# Mutating a minibinder against a bacterial N-acetyltransferase

The target, an N-acetyltransferase from a Gammaproteobacteria bacterium: MDRDRFTLMPLTRSQAAEVLSFRYAPPLDFYNPPPAYPGAIENLIDPKWQFHGVEYDRQLVGYASFGADGQLPGGDYAVPALDIGLGLHPDRVGQGYGGAFVSAIMDFAINTFAPQALRLTVAVFNQRALRLYQDLGFEGTTRFFHHQTEYLVMMKPITPRQAR

The starting binder, 87 residues long: MRLSDIPELTEEEFKELVEELSEKSGVDSEEVEEVIEKIAELAKETDDIEEVFDEMQEIQREGGFISPQFFRWLMAYVYEKIMEEEQ

The predicted pose of the binder on its target:
């Protein structure tokens, strides 16, 4: 994928409906969105959560959120950083899109929010994601359990000269 | 169960609902209690599911009960419980 062909824009209503329909194959079905309820679309498009549709060549290929939506109960988020939530479209999982997808989200986040650091919270069973984030310069910091799932908080410091 | 039943739950019924929703949603029981108590309070004023859910979303947006992700799961399961009765 060509990094210059990605566009991030605030999530539209039609994109929110599509995101809510995402269904992954096991074991990634862990990351399925919840069933629909009244106001679910309105919640996703609320500017507070900073959901963005991620498009490649004008096709929705996933989503990202910036801020509190990327945090989970039990995690330690006291250090200043921008929390990222993200999900690649299920049809594109396992096809080598992950690196370019995450890199485009990181570029947008750095240019838009000028954060001191980026942060991801990842279920430990998702070893493919952990390796991808390590390759992109994230390092594990703290671990915690929420119910029976173990999570790793990963961080990447951002130097001011990279925010060009 | 109907939206109007929630404020009328016995202590035992309330506890059972909270335990079920906590297990399904992954939200701690104490937090589920706070959300269901607020829904019960709103349900005393209206039978309109959309009005209750809109107000819950505004409360979450302004100060939050719980993490935004788990709020969506909890509200989805609350809605599912209500729709079971309408069937």
């Amino acid at each position: 994928m060509d990094r210059d062909r990605f566009t991030l824009m605030p999530l539209t209503r039609s994109q929110a409906a599509e995101v809510l329909s995402f269904r992954y194959a096991p074991p990634l079905d862990f990351y399925n969105p919840p069933p629909a309820y009244p106001g679910a679309i309105e919640n996703l498009i609320d500017p507070k959560w900073q959901f963005h549709g991620v498009e490649y060549d004008r096709q929705l290929v996933g989503y990202a959120s910036f801020g509190a939506d990327g945090q989970l109960p039990g995690g330690d988020y006291a250090v200043p950083a921008l929390d990222i939530g993200l999900g690649l479209h299920p049809d594109r999982v396992g096809q080598g899109y992950g690196g370019a997808f995450v890199s485009a989200i990181m570029d947008f986040a750095i240019n838009t929010f000028a954060p001191q650091a980026l942060r991801l919270t990842v279920a430990v069973f998702n070893q493919r994601a952990l390796r991808l984030y390590q390759d992109l310069g994230f390092e594990g910091t703290t671990r915690f359990f929420h119910h029976q799932t173990e999570y790793l908080v990963m961080m990447k410091p951002i130097t001011p000269r990279q925010a060009r | 169960m109907r939206l109007s039943d929630i404020p009328e739950l016995t202590e035992e019924e309330f506890k059972e609902l909270v335990e079920e929703l906590s297990e399904k949603s992954g939200v701690d029981s104490e937090e589920v209690e706070e959300v269901i108590e607020k829904i019960a309070e709103l349900a005393k004023e209206t039978d309109d599911i959309e009005e209750v859910f809109d107000e819950m979303q505004e409360i979450q947006r302004e100060g939050g009960f719980i993490s935004p992700q788990f709020f969506r799961w909890l509200m989805a399961y609350v809605y599912e419980k209500i729709m079971e009765e309408e069937q």

The target's site includes a proline-rich loop around P34, P35, Y37 and P38, a stretch from E42 to W49, a patch from A68 to P73, and the histidines H146 and H147. The starting binder, our first baseline, met it mainly through helices 4 and 5. All the structures and binding effects here came from computer prediction, not from the bench.

## I49L+R61K+R72L+Y79F

Binder R61 and R72 formed salt bridges with target D46 and D69, respectively, while I49 grazed target P38 and Y79 lay against target Y37 and P38. Carrying these mutations, the binder was predicted to attach far less firmly, with no reliable pose. Leucine cannot form a salt bridge, making R72L one suspect.

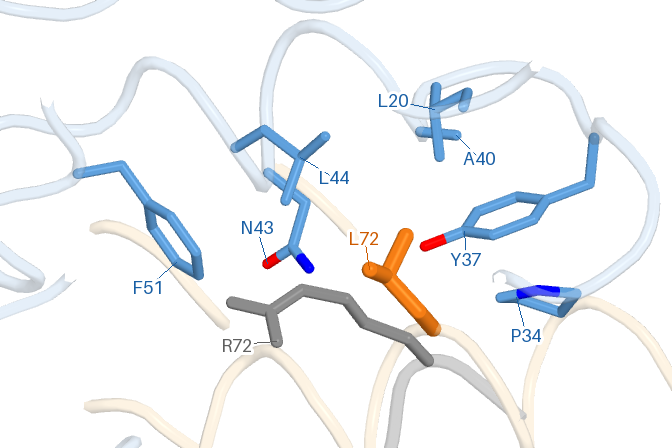
R72L near target N43, L44 and F51, with the old side chain gray, the new one orange and target residues blue. Throughout, dashed lines are the polar contacts of just the one model drawn; some don't hold up in repeat predictions, and the text doesn't count them.

## I49R+F53P+S67R+P68D

Binder I49 and F53 sat by the target's proline-rich loop, S67 touched target P73, and P68 rested on target W49 and D69. The model expected binding to fall steeply and could not place the mutant confidently. Proline may have disrupted helix 4, or the new aspartate may have repelled target D69.

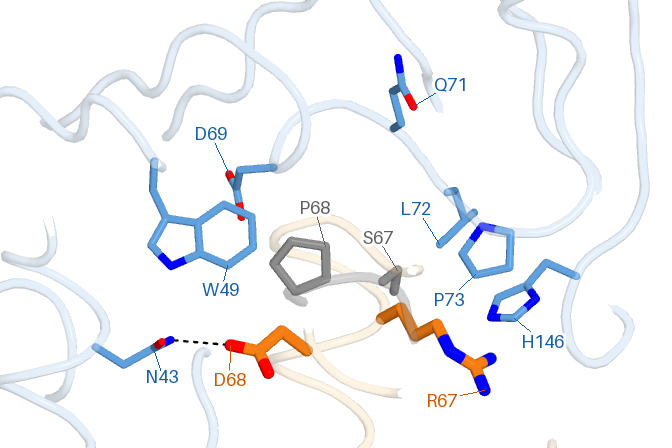
P68D and S67R beside target W49, D69 and P73.

## Q60E+E62A+M75Q+Y79F

Binder Q60 and E62 only brushed target W49 and K48, whereas M75 and Y79 both leaned on target Y37. These mutations greatly weakened predicted binding and left the pose uncertain. Altering both partners of target Y37 may have been costly.

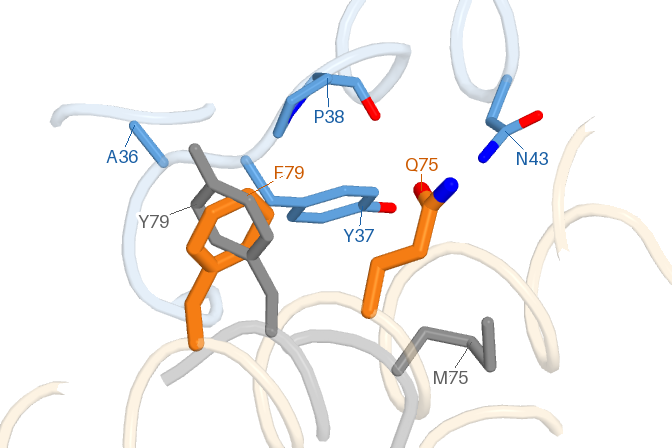
Y79F and M75Q around target Y37 and P38.

## G26N+I49M+Q57S+Q69H

Binder G26 made backbone hydrogen bonds to target H146 and H147, I49 skimmed target P38, Q57 touched target N43, and Q69 hydrogen-bonded to the backbone of target D69. Predicted binding worsened. N26 kept the backbone bonds, but M49 had no lasting contact, and S57 and H69 hardly reached the target. Binder R72 also stopped packing against target N43, suggesting a looser fit there.

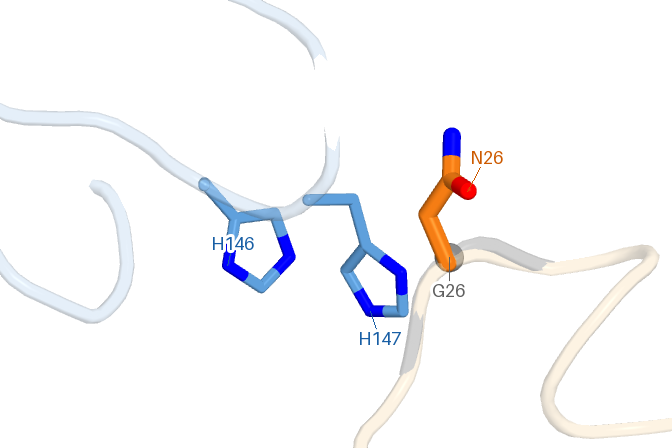
G26N next to target H146 and H147.

## G26D+F70E+W73F+A76S

Binder G26 bonded to the target's histidine pair, F70 lay against target P73 and H146, W73 covered target P33 through P35, and A76 touched target P35. The prediction: about the same binding, so the baseline stayed. E70 gave up target H146 and F73 gave up target P35, while D26, S76 and the binder's Y77 added packing. Gains and losses may have canceled.

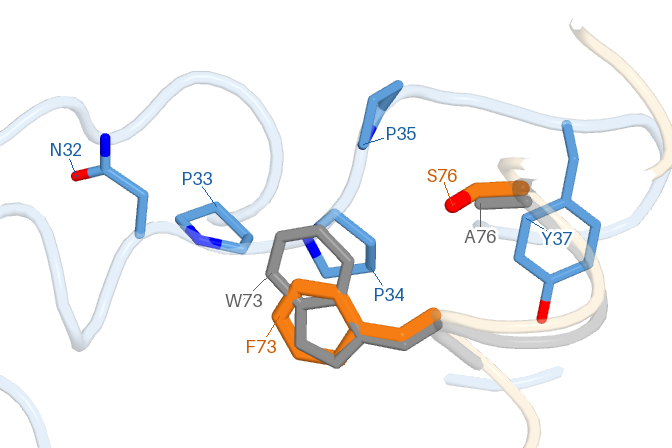
W73F and A76S along target P33, P34, P35 and Y37.

## I49L+Q57S+P68H+W73V

These mutations changed the binder where I49 and W73 met the target's proline-rich loop, Q57 met target N43, and P68 met target W49 and D69. What followed was poorer predicted binding. S57 and H68 made new hydrogen bonds, but V73 reached only target P34, and binder Q69 and R72 lost their hydrogen bonds to target D69 and N43. The new bonds apparently did not cover the losses.

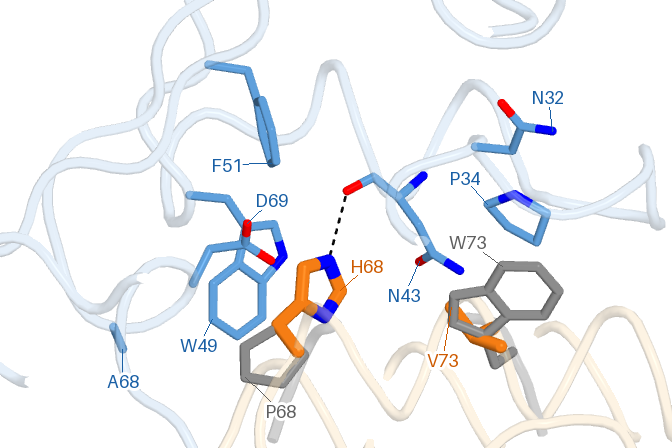
P68H and W73V with target P34, N43, W49 and D69.

## F53W+R61M+P68A+R72F

Binder F53 packed against target Y37 and P38, P68 against target W49 and D69, and both arginines paired with target aspartates. This mutant was predicted to hold on much less firmly, and no convincing pose emerged. Hydrophobic replacements could not supply either salt bridge, a plausible cause.

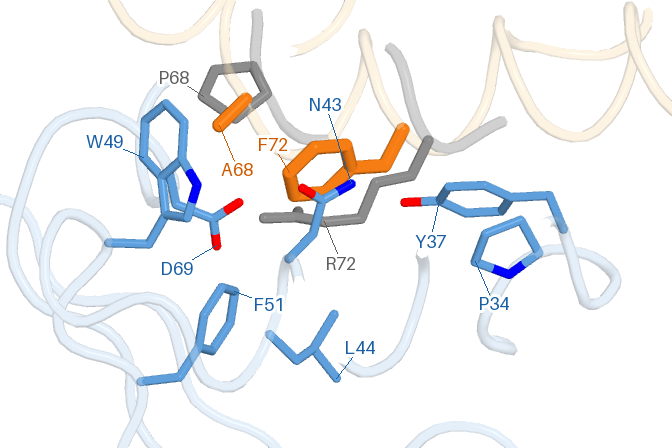
R72F and P68A near target N43, L44, W49 and D69.

## Q57T+E62H+R72S+Y79F

Binder Q57 and R72 shared target N43, E62 grazed target K48, and Y79 rested on target Y37 and P38. The model expected a sharp drop in binding and gave no dependable pose. Serine is polar but probably too short to replace arginine's reach, though Y79F was again a suspect too.

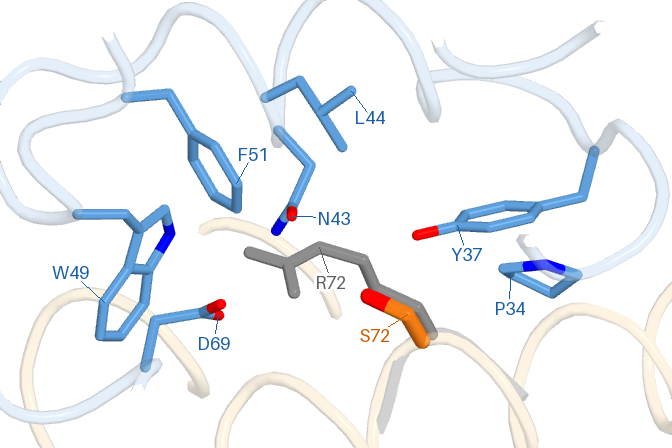
R72S, laid onto the baseline's pose, near target N43, L44, F51 and D69.

## E50M+Q69I+F70M+R72A

Binder E50 skimmed target P38, F70 touched target P73 and H146, and Q69 and R72 both engaged target D69. The mutations badly weakened predicted binding, leaving the placement unresolved. Neither isoleucine nor alanine has a polar side chain, so target D69 likely went unanswered.

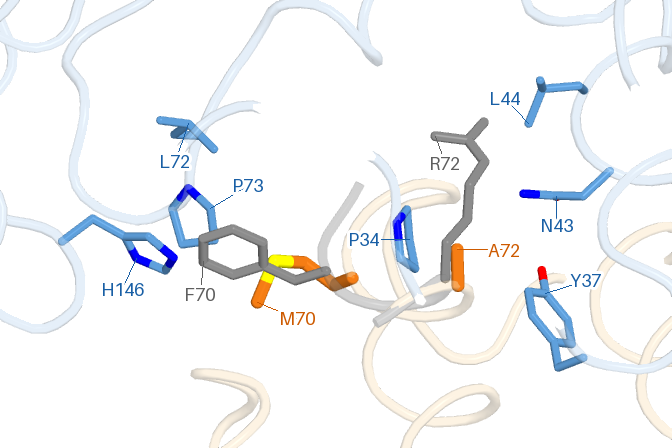
R72A and F70M with target N43, L44, P73 and H146.

## S67G+F70L+R72T+A76E

Binder S67 and F70 met target P73, R72 bridged to target D69, and A76 sat against target P35. Predicted binding worsened greatly, without a trustworthy pose. Besides the missing arginine, a charged glutamate may have fitted poorly against the proline ring.

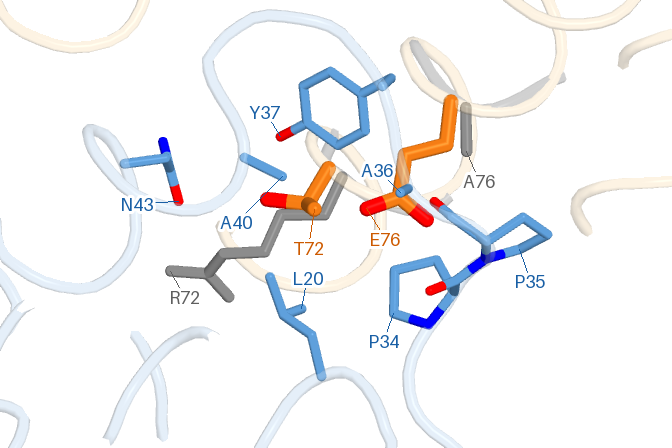
R72T and A76E, laid onto the baseline's pose, near target P35, Y37 and N43.

## Q57Y+Q69M+A76R+Y79V

Binder Q57 touched target N43, Q69 bonded to the backbone of target D69, and A76 and Y79 lined the target's proline-rich loop. The computed verdict: a far worse binder, with no settled pose. Arginine may have crowded the loop while valine removed aromatic packing, but there were no contacts to confirm either.

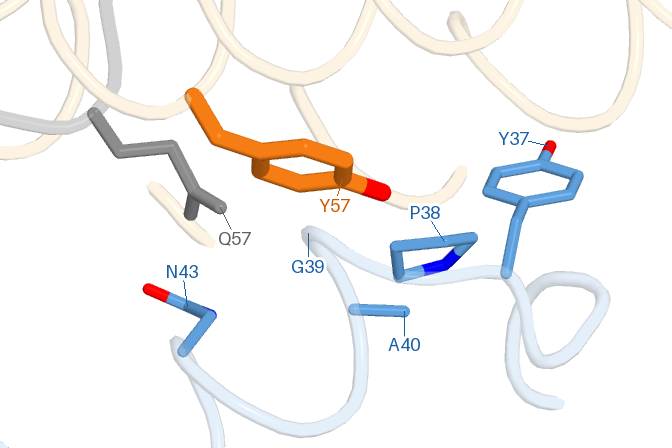
Q57Y beside target P38, G39 and N43.

## Q57R+Q69R+W73H+A76G

Here the binder changed at Q57 and Q69, partners of target N43 and D69, and at W73 and A76, both against target P35. The result was stronger predicted binding, and this mutant became the baseline.

R57 reached target E42 as well as N43, and R69 packed against target L72. H73 kept only target P34 and G76 hardly touched the loop, but binder Y77 now met target P35, and binder D28 engaged target H146 and H147. Added positive charge may suit this acidic surface, and smaller residues may have let helix 5 settle differently. No mutation was tested alone.

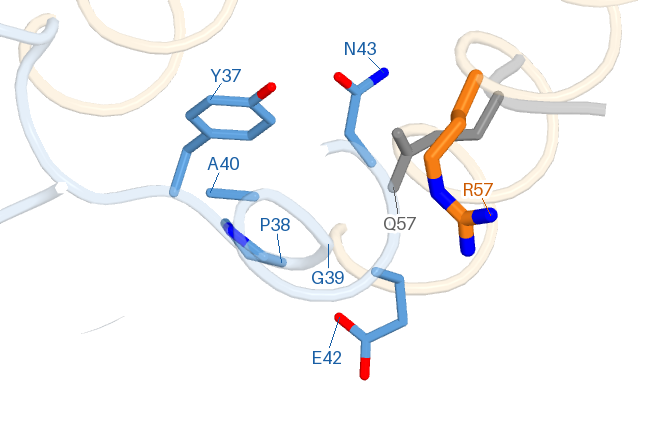
Q57R near target G39, E42 and N43.

## R61N+F70Y+G76N+Y79W

In the new baseline, binder R61 bridged to target D46, F70 touched target L72, P73 and H146, and G76 and Y79 faced the target's proline-rich loop. With these mutations, the binder was predicted to attach far more weakly, and its pose was doubtful. Losing the salt bridge while adding bulk along helix 5 could explain that.

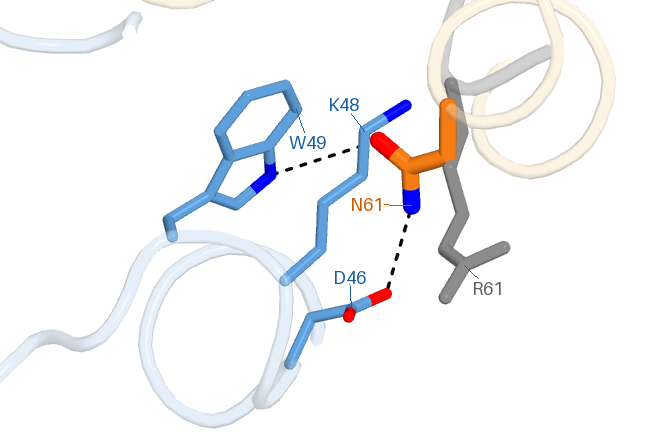
R61N beside target D46, K48 and W49.

## S25A+E50P+F70D+Y77W

Binder S25 had no lasting target contact, E50 touched target P38, F70 lay against target L72, P73 and H146, and Y77 rested on target P35. The model expected binding to rise, and all four mutations joined the baseline.

D70 traded packing for a hydrogen bond to target H146, a natural partner for a carboxylate. W77 stayed on target P35, A25 remained out of contact, and P50 only grazed target P38. Binder R69 also gained a backbone hydrogen bond to target D69. The new bonds may have helped, though the credit belongs to the set.

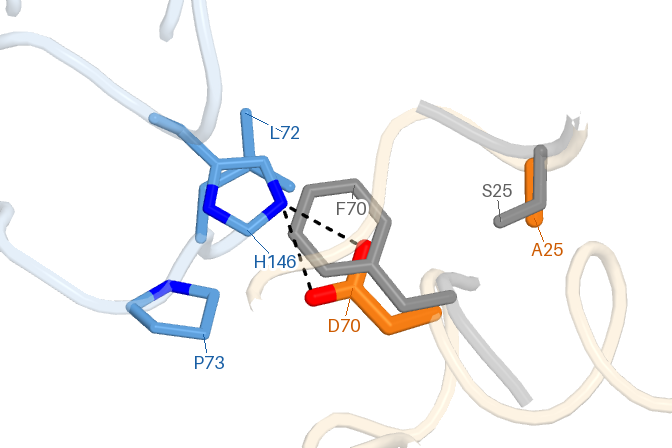
F70D and S25A, with target L72, P73 and H146.

## R2K+E31D+R61H+R69Q

Binder R2 made no lasting contact, E31 brushed target P73 and H146, R61 bridged to target D46, and R69 touched target D69 and L72. These mutations had essentially no effect on predicted binding and were not kept. H61 hydrogen-bonded to target D46, and Q69 to the backbone of target D69. Neutral hydrogen-bond donors could apparently stand in for these arginines, at least in this combination.

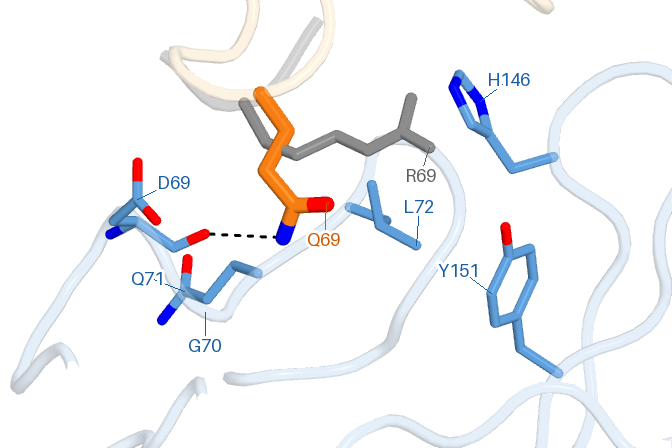
R69Q near target D69, Q71 and L72.

## E23T+E31V+S67L+M75L

Binder E23 and E31 lightly touched target H147 and H146, respectively, S67 met target P73, and M75 met target Y37. Predicted binding worsened. L67 spread across target Q71, L72 and P73, and L75 kept target Y37, but binder D28 lost its hydrogen bond to the backbone of target H147. Extra hydrophobic contact evidently was not enough.

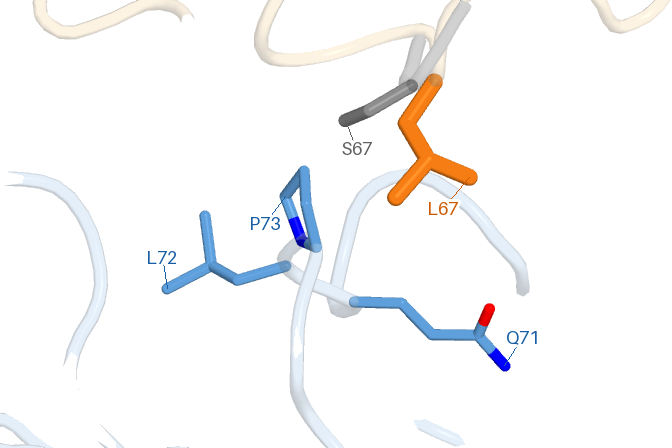
S67L against target Q71, L72 and P73.

## E23S+R61Y+P68W+R72W

These mutations replaced binder E23, near target H147, P68, on target W49, A68 and D69, and the arginines bridging to target D46 and D69. What followed was a large loss of predicted binding. W72 packed against target L20, P34, Y37 and L44, and binder R57 took over the bridge to target D46. However, both W68 and W72 let go of target D69, suggesting that aromatic bulk could not replace its polar partner.

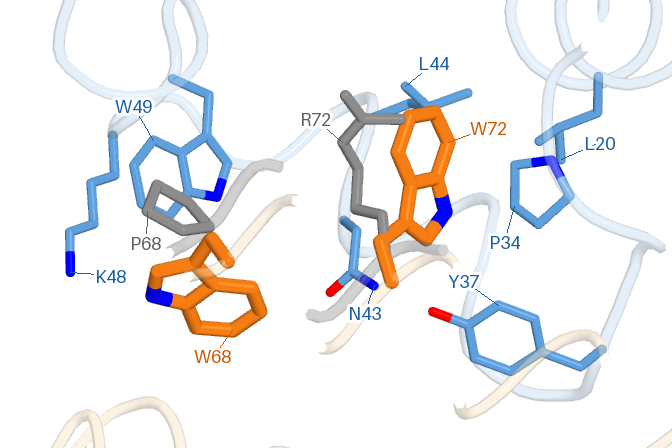
R72W and P68W among target L20, P34, Y37, L44 and W49.

## What this target wants from a binder

The best design combined Q57R+Q69R+W73H+A76G with S25A+E50P+F70D+Y77W. It was predicted to bind far better than the start, with a confident interface.

Its sequence: MRLSDIPELTEEEFKELVEELSEKAGVDSEEVEEVIEKIAELAKETDDIPEVFDEMREIQREGGFISPRDFRHLMGWVYEKIMEEEQ

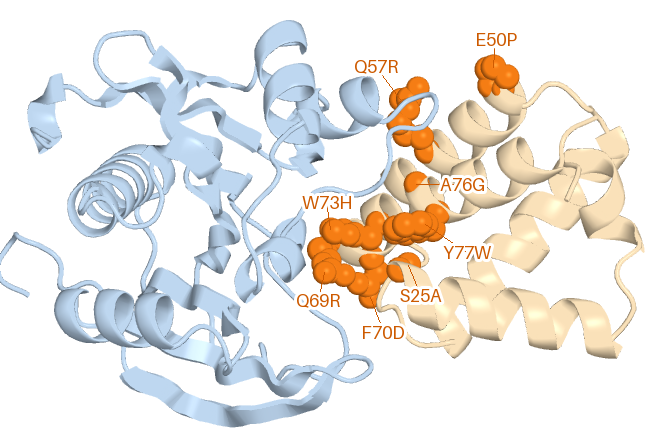
The final complex, with the target pale blue, the binder pale orange and side chains that differ from the start as orange spheres.

The predictions favor keeping binder R72 paired with target D69, and binder Y79 against target Y37 and P38. Every mutant that replaced either fared far worse, although each carried other mutations too. Binder P68 on target W49 also looks worth preserving.

They favor polar partners elsewhere: arginine at binder position 57 near target E42 and N43, arginine or possibly histidine at 61 for target D46, and arginine or glutamine at 69 near target D69. Binder D70 and D28 supplied hydrogen bonds to the target's histidine loop.

Along the target's proline-rich loop, they favor packing from binder F53, H73, M75 and W77, with a small residue at 76. The changes to avoid, on these predictions, are enlarging position 76 beyond serine and swapping the salt-bridging arginines for hydrophobic side chains.